Biochemist: Our target is Gene 85 protein from Caudoviricetes, the tailed phages; this stretch may be one domain of it: MTEELVNHLFEAIVVENVKRANANMAEPYNHSVYKFHEDRIDRLVTTLADGNEALRDQFYEALFDITWDGVAWAKKVFAEISRDIAEG
The starting binder is a nanobody, numbered straight along its chain: EVQLVESGGGLVQAGDSLRLSCTASGRTSDSRIMAWFRQAPGKEREFVSVIRWRSGRADYADSVRGRFSISADSAKNTVYLQMNSLKPEDTAVYYCAVSKLPPFLLDRQIHDVDHWGQGTQVTVSS

Modelled complex:
Amino acid sequence: MTEELVNHLFEAIVVENVKRANANMAEPYNHSVYKFHEDRIDRLVTTLADGNEALRDQFYEALFDITWDGVAWAKKVFAEISRDIAEG
Amino acid sequence: EVQLVESGGGLVQAGDSLRLSCTASGRTSDSRIMAWFRQAPGKEREFVSVIRWRSGRADYADSVRGRFSISADSAKNTVYLQMNSLKPEDTAVYYCAVSKLPPFLLDRQIHDVDHWGQGTQVTVSS
Repeated sequence: MTEELVNHLFEAIVVENVKRANANMAEPYNHSVYKFHEDRIDRLVTTLADGNEALRDQFYEALFDITWDGVAWAKKVFAEISRDIAEG
Repeated sequence: EVQLVESGGGLVQAGDSLRLSCTASGRTSDSRIMAWFRQAPGKEREFVSVIRWRSGRADYADSVRGRFSISADSAKNTVYLQMNSLKPEDTAVYYCAVSKLPPFLLDRQIHDVDHWGQGTQVTVSS
């Protein structure tokens, strides 16, 4: 599997995870939509891992780290915006 | 199948501390994230804290940040919630939760949970 294909598949996983998270927070909540994206993430990760369970776990850990760091970054940006609004 | 058993709940006074435990049995190697949720009477189950088994990275609901601390002992398949400076509004049934798929529990929704424990009651009197 080429580096370009690996990068493309991982980018698809990140996009699917945004869609899953949106479904998770949707009102009204639709479990079928959430599950559709969750299943797509799992199929893509399984494809990347090519039957290697340790590698599958590493891809899921990377996805977790990106999400965690993204939330942390968003909190910093929000604090900056809030300060800018207060200062006018 | 994973089974989760919470313990350590009880009746305490405001300002007291309490330590909850959640012991997992069965196949836990597939679980990546453990979390605590709580449910007060007449309210929906709400997020309290999350920990990632591998790294020990943790996060907290704003209402408990600075007072509660989550930790894990992977050798014992156990997660702890140390609750300090307890308030009457902390009164709830506390549930342990696990899930296989990241980055779910960071959304702080119950929809990500694969397995729940039975719950342990914490009552904080004024």
How does it sit?

Structural biologist: On a largely helical face, with all three loops. In the model, binder Arg52 and Arg57 (CDR2) form salt bridges with target acids: Arg52 with Glu61 and Asp65, Arg57 with Asp65 and Asp69. CDR1's Arg32 pairs with Asp57. In CDR3, Leu101, Pro102 and Leu106 cover target Tyr60, Phe64 and Trp68, while Asp107 and Asp112 pair with Arg20, and His111 hydrogen-bonds to Asn24. All of this, and every verdict to come, is a structure prediction model's opinion; nothing here was measured in a lab.

Biochemist: Take R52N+L101R+P103Y+R108N, one swap in CDR2 and three in CDR3.

Structural biologist: Computed binding goes down, and the parent stays. The model no longer places the binder with confidence, so there are no new contacts to read. Asn52 has no charge to offer Glu61 and Asp65, a likely part of the loss, though four swaps came together.

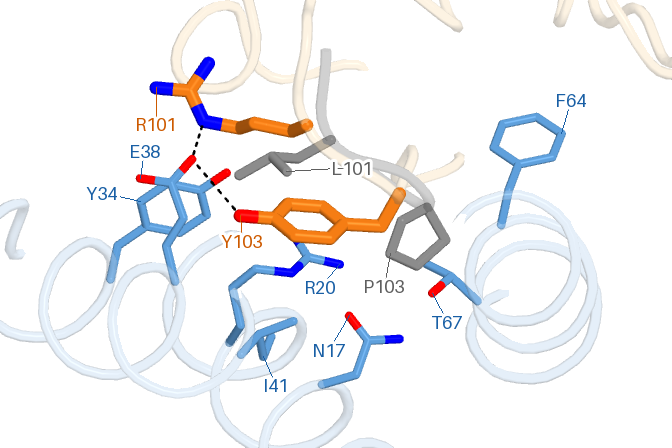
Close-up of P103Y and L101R near target Arg20, Tyr34, Glu38 and Phe64, with old side chains gray, new ones orange and target residues blue. In every panel, a dashed line is a polar contact in that particular model; the text follows the consensus of the predictions, so the two can differ.

Biochemist: And R52V+R57G+P102I+H111W?

Structural biologist: Predicted affinity falls; we keep the parent. Again no reliable placement emerges. Two arginines that paired with target Glu61, Asp65 and Asp69 become uncharged, which probably hurts. Pro102 and His111 changed too, so the blame can't be divided.

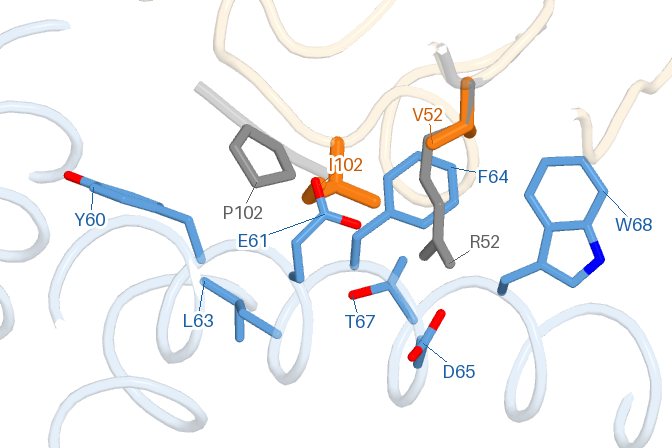
P102I and R52V, with the variant laid onto the earlier design's pose, near target Tyr60, Glu61, Phe64 and Asp65.

Biochemist: Next, R52Q+A58Y+H111M+D112Y.

Structural biologist: Down once more in computed binding, so the parent is unchanged. The pose is uncertain. Gln52 is polar but neutral, and Tyr112 can't replace Asp112's salt bridge with target Arg20. Met111 also lacks the hydrogen-bonding groups that His111 used on Asn24. Lost polar pairing is a plausible reason, shared among the swaps.

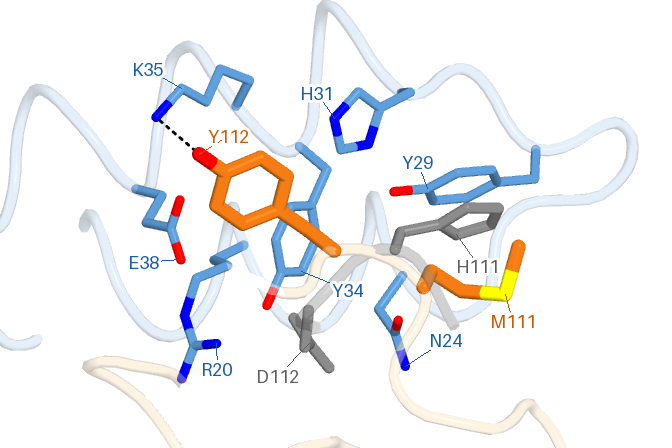
D112Y and H111M near target Arg20, Asn24, Tyr34 and Glu38.

Biochemist: What does R57K+P102H+D107K do?

Structural biologist: It lowers predicted affinity, and the parent holds its place. No trustworthy pose comes out. Lys57 keeps its positive charge, but Lys107 puts another where Asp107 had paired with target Arg20. Like charges there would be expected to repel, although His102 may contribute.

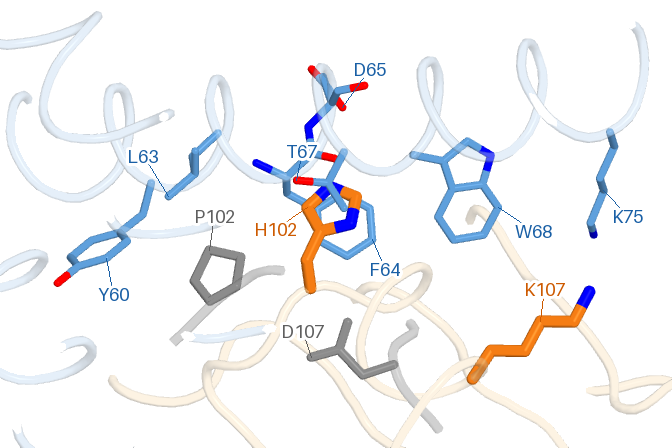
P102H and D107K, with the variant laid onto the earlier design's pose, near target Tyr60, Phe64, Asp65 and Trp68.

Biochemist: Then R52N+R57I+P102Y, two CDR2 swaps and one in CDR3.

Structural biologist: Worse by prediction; the parent remains. The modelled placement is unsure. Tyr102 could in principle suit target Tyr60 and Phe64, but the same variant strips both CDR2 charges facing Glu61, Asp65 and Asp69. That loss is the likelier problem, not a proven one.

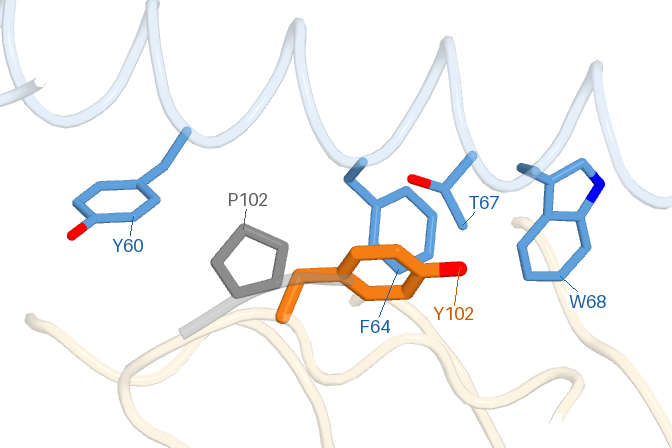
P102Y, with the variant laid onto the earlier design's pose, near target Tyr60, Phe64, Thr67 and Trp68.

Biochemist: Now three in CDR3: L101R+P102K+L106F.

Structural biologist: Computed binding holds about level, so the parent is kept. The pose shifts. Arg101 trades packing on target Glu38 and Tyr60 for hydrogen bonds to Tyr29 and His31, and Lys102 lies against Glu38 and Tyr60. Phe106 keeps Phe64 but leaves Trp68, and Asp112 loses its salt bridge with Arg20. Gains and losses may simply offset.

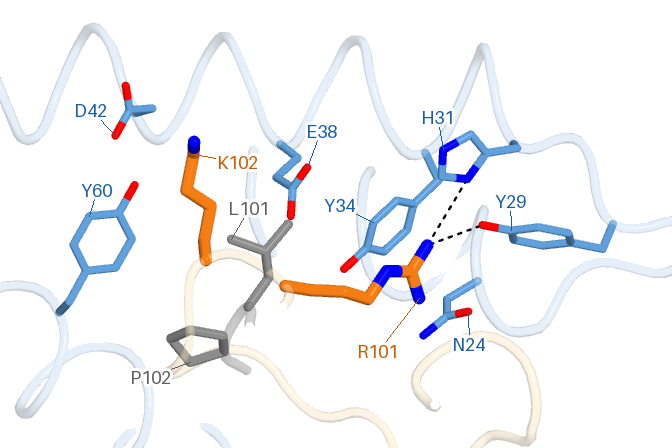
P102K and L101R, with the old binder laid onto the new pose, near target Tyr29, His31, Glu38 and Tyr60.

Biochemist: How about R57F+H111W, an aromatic residue at each site?

Structural biologist: Predicted affinity drops, and the parent stands. No dependable pose is found. Phe57 might still suit target Trp68, but it can't pair with Asp65 and Asp69 as Arg57 did. Trp111 is also much bulkier than the histidine that met Asn24 and Tyr29; either change could be at fault.

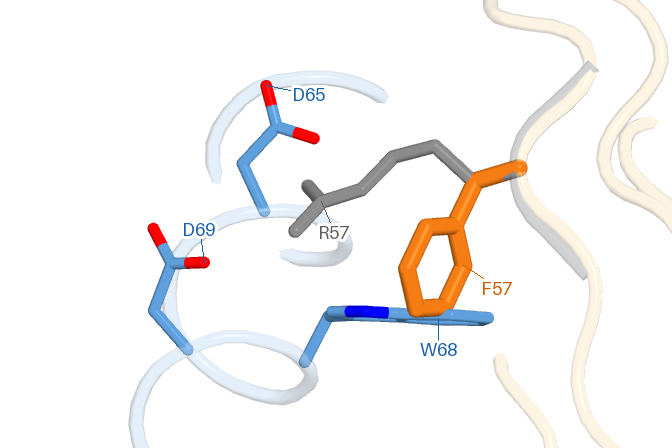
R57F, with the variant laid onto the earlier design's pose, near target Asp65, Trp68 and Asp69.

Biochemist: Back to CDR3 for P103L+F104Y+L106I.

Structural biologist: Roughly no change in computed binding; the parent carries on. In a shifted pose, Tyr104 gains hydrogen bonds to target Asn17 and packing on Ala21, Thr67 and Val71. Ile106 moves from Phe64 and Trp68 to Met25, and His111 loses its hydrogen bonds to Asn24. New polar contacts seem to pay only for those given up.

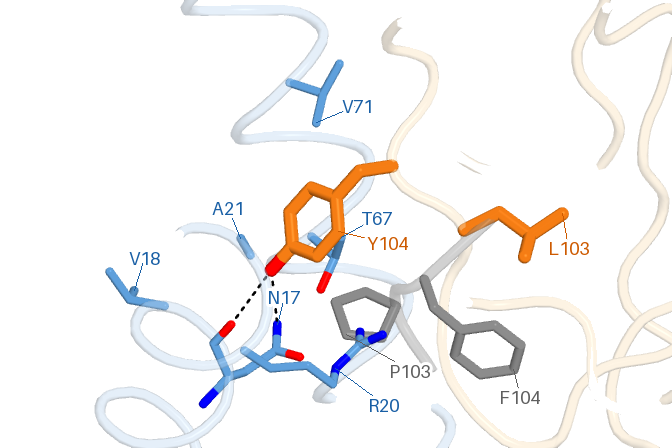
F104Y and P103L, with the old binder laid onto the new pose, near target Asn17, Ala21, Thr67 and Val71.

Biochemist: Same loop, P102F+L106I+D107R.

Structural biologist: Computed binding goes down, leaving the parent in place. The model can't settle the binder. Arg107 reverses the charge that had paired with target Arg20, so repulsion is a fair suspicion. Phe102 and Ile106 can't be cleared, though.

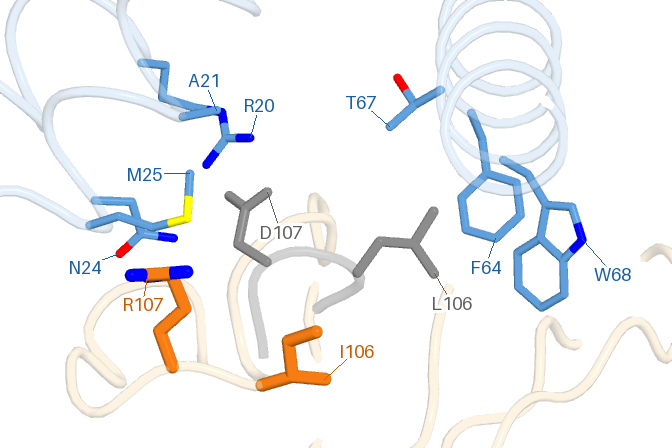
D107R and L106I, with the variant laid onto the earlier design's pose, near target Arg20, Asn24, Phe64 and Trp68.

Biochemist: What of S31V+I33V in CDR1 with L105P in CDR3?

Structural biologist: Predicted affinity is about even, and the parent is retained. Ser31 and Leu105 had no steady target contact, and Ile33 only touched Phe64. Yet the variant's placement is uncertain, so the contacts don't explain why it keeps pace.

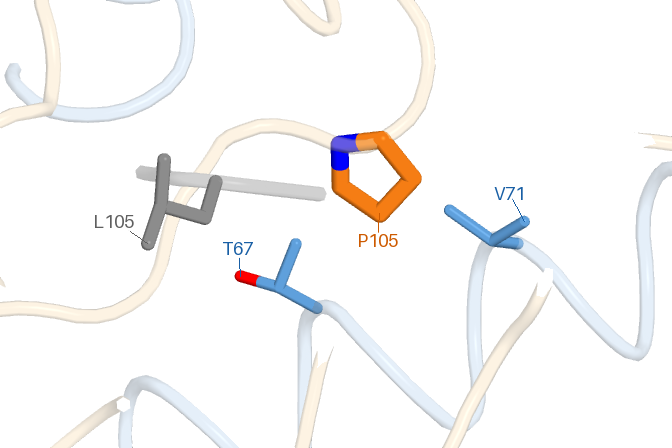
L105P, with the variant laid onto the earlier design's pose, near target Thr67 and Val71.

Biochemist: R57K+K100H+D107E, then: one in CDR2, two in CDR3.

Structural biologist: Computed binding goes up by a large step, and this variant becomes the parent. Lys57 keeps Trp68 and Asp69 but gives up Asp65. His100, where lysine had touched nothing steadily, packs on target Glu38, Asp42 and Tyr60 and hydrogen-bonds to Asp42. Glu107 loses Asp107's contacts with Arg20 and Asn24. Elsewhere, Arg32 adds a salt bridge with Glu61. The new contacts around His100 and Arg32 may outweigh the losses, but no single swap is isolated.

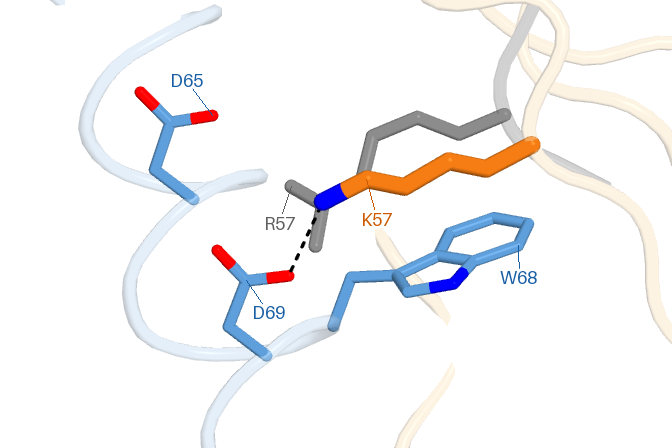
R57K near target Asp65, Trp68 and Asp69.

Biochemist: On that parent, R32I+K57R+P102T.

Structural biologist: Predicted affinity falls a long way; the parent is untouched. Arg32 had salt bridges with target Asp57 and Glu61, while Ile32 makes no steady contact. Arg57 regains Asp65, but Thr102 swaps Pro102's place by Leu63, Phe64 and Thr67 for Glu38 as the pose shifts. Losing the charge at 32 probably matters, alongside the other changes.

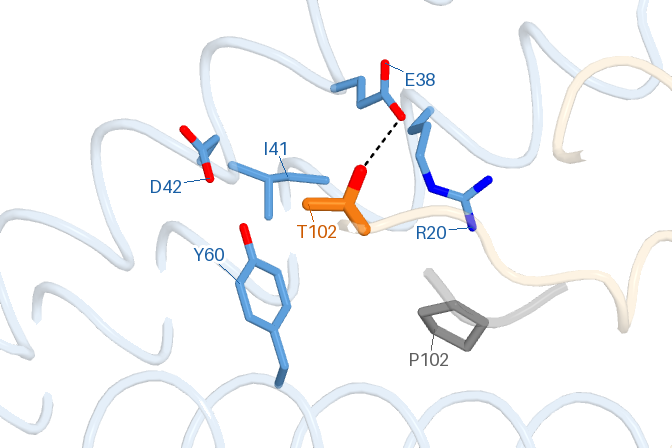
P102T, with the old binder laid onto the new pose, near target Arg20, Glu38, Asp42 and Tyr60.

Biochemist: And D30N+P102Q+F104I, spanning CDR1 and CDR3?

Structural biologist: Sharply down in computed binding, so no update. Asn30 lacks the charge that let Asp30 pair with target Arg56. Gln102 still reaches Arg20, now through its side chain, but leaves Leu63, Phe64 and Thr67. Ile104 loses Ala21 and Thr67. Less charge pairing and less greasy contact together fit the drop.

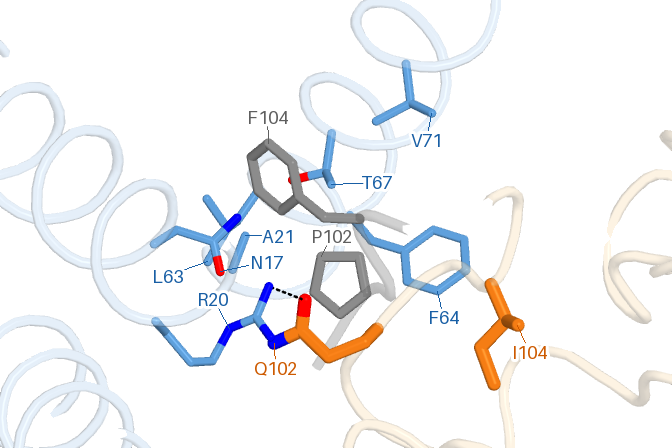
P102Q and F104I near target Arg20, Ala21, Phe64 and Thr67.

Biochemist: Try R54Y+L101F.

Structural biologist: Predicted affinity sinks far below the parent, which stays. Phe101 keeps Leu101's neighbors: target Arg20, Glu38, Ile41 and Tyr60. Tyr54 makes only slight contact with Asp57 and Glu61, and as the pose moves, Arg32 and Lys57 lose salt bridges with Glu61 and Asp69. The weakened charge network is the likelier cause.

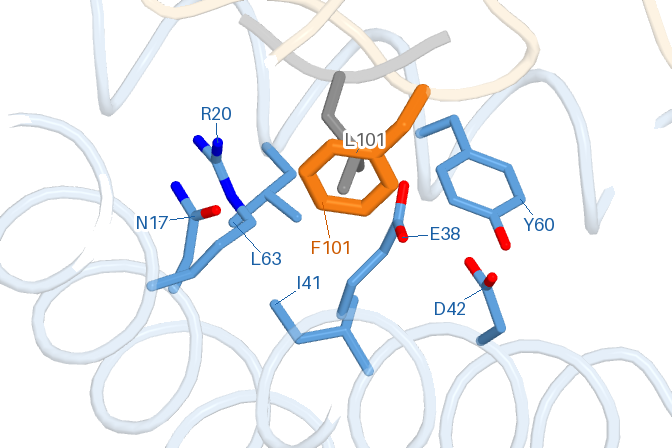
L101F near target Arg20, Glu38, Ile41 and Tyr60.

Biochemist: L101F again, this time with F104I.

Structural biologist: Computed binding goes up, and we have a new parent. Phe101 lies against target Arg20, Glu38, Ile41 and Asp42. Ile104 reaches Arg20, Ala21, Asn24 and Met25, where Phe104 had met Ala21 and Thr67. His100 loses some packing. Wider contact by residue 104 may help, but the pair can't be separated. Each swap had also appeared in a losing variant, so company matters.

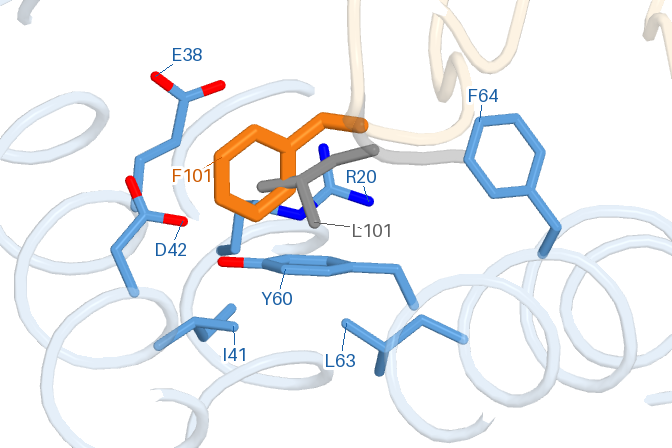
L101F near target Arg20, Glu38, Ile41 and Asp42.

Biochemist: Now S31I+S99G+Q109F+D112S.

Structural biologist: Predicted affinity rises again, and this variant takes over as the parent. Positions 31, 99 and 109 have no steady target contact before or after. Asp112 had hydrogen-bonded to target Tyr34 but sat near Glu38, an unfavorable like charge; Ser112 hydrogen-bonds to both. Relieving that repulsion is a reasonable explanation, though not an isolated one.

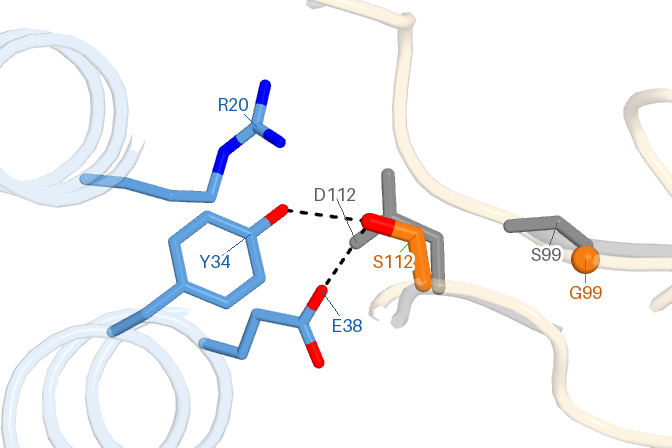
D112S and S99G near target Arg20, Tyr34 and Glu38.

Biochemist: What about R54P+D59E+P102S+R108N?

Structural biologist: A steep fall in computed binding; the parent stays. Pro54 can't replace Arg54's salt bridge with target Asp57. Asn108 keeps a hydrogen bond to Asn24's backbone but loses the salt bridge with Glu27. Ser102 holds its backbone bond to Arg20 while leaving Leu63, and Glu59 gains Trp68. Two lost charge pairs likely outweigh that gain.

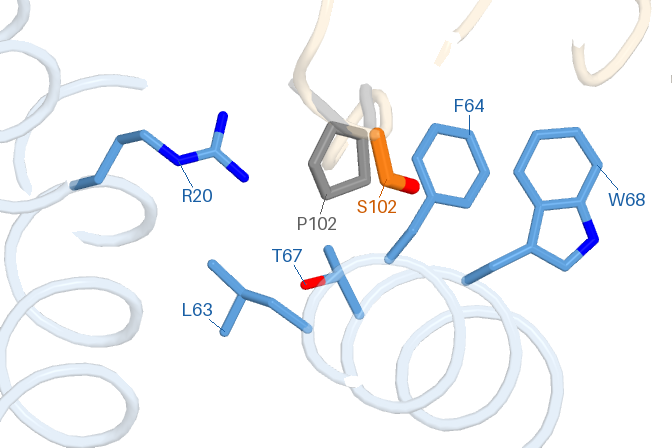
P102S near target Arg20, Leu63, Phe64 and Thr67.

Biochemist: P103G+R108F, both in CDR3?

Structural biologist: Predicted affinity falls heavily, and the parent is kept. Gly103, with no side chain, loses target Trp68. Phe108 finds Met25 but gives up Arg108's salt bridge with Glu27 and its hydrogen bonds to the backbone of Asn24 and Ala26. Grease for charge looks like a poor trade here, with Gly103 possibly adding to the harm.

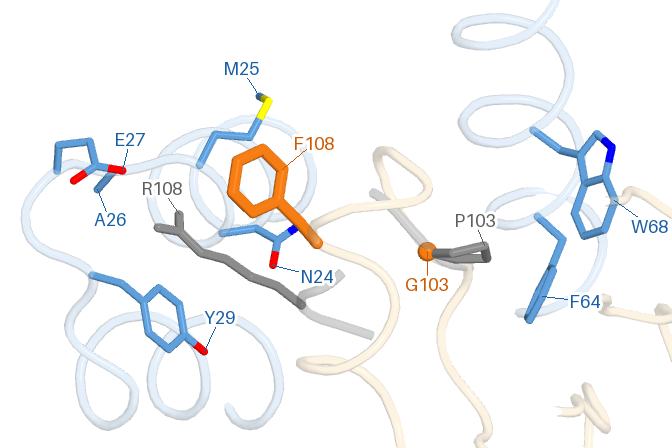
R108F and P103G near target Met25, Glu27, Tyr29 and Trp68.

Biochemist: And P102Y+I104S+R108I+H111V?

Structural biologist: Far worse by computation, so the parent survives. The model loses confidence in the placement. Ile108 can't pair with target Glu27, and small, polar Ser104 is a weak match for the pocket of contacts around Met25. Any of the four may contribute.

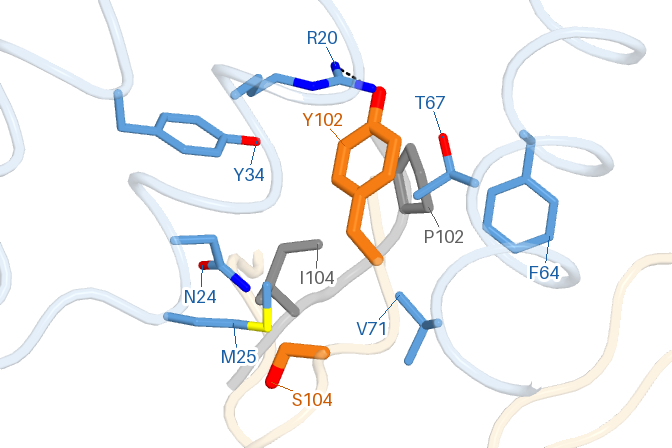
P102Y and I104S near target Arg20, Asn24, Met25 and Phe64.

Biochemist: So which design finishes on top?

Structural biologist: The S31I+S99G+Q109F+D112S variant, which also carries R57K, K100H, D107E, L101F and F104I. It is predicted to be far better than the start, with a confidently modelled interface: EVQLVESGGGLVQAGDSLRLSCTASGRTSDIRIMAWFRQAPGKEREFVSVIRWRSGKADYADSVRGRFSISADSAKNTVYLQMNSLKPEDTAVYYCAVGHFPPILLERFIHSVDHWGQGTQVTVSS

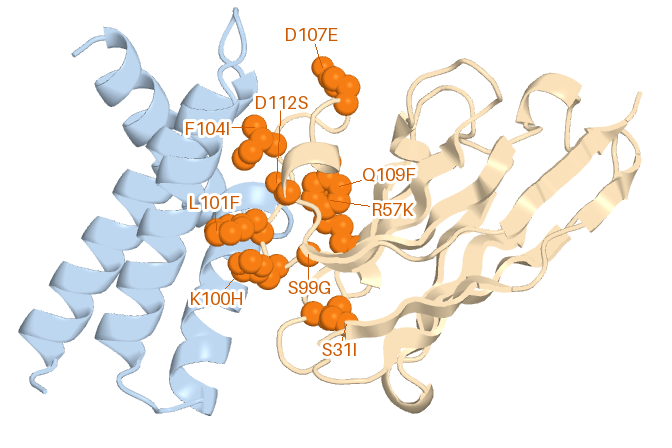
The whole final complex, with the target pale blue, the binder pale orange, and the side chains that differ from the start as orange spheres.

Biochemist: What does this target want from a binder?

Structural biologist: The predictions favor positive charge facing its acids. Arg32 and Arg54 meet Asp57 and Glu61; Arg52 meets Glu61, Asp65 and Asp69. Every variant that neutralizes one of them scores worse, always with other swaps present. At 57, lysine appears in the best design, while the neutral replacements all sit in losing variants. Arg108 suits Glu27, and none of its replacements pays off. Asp30 serves the opposite need, pairing with Arg56.

In CDR3, the predictions favor Phe101 with Ile104 over Arg20, Ala21 and Met25, and His100 beside Asp42. Pro102 is best left alone: of its many replacements, only lysine even holds level, in mixed company. Pro103 tolerates leucine, but glycine and tyrosine fall in losing sets. Keep His111, since tryptophan, methionine and valine all come with losses. At 112, a small polar serine looks better than an acid near Glu38.

Avoid stripping arginines from CDR2, and avoid positive charge at 107, near Arg20. Most swaps traveled in groups, so treat these as leanings to test one at a time.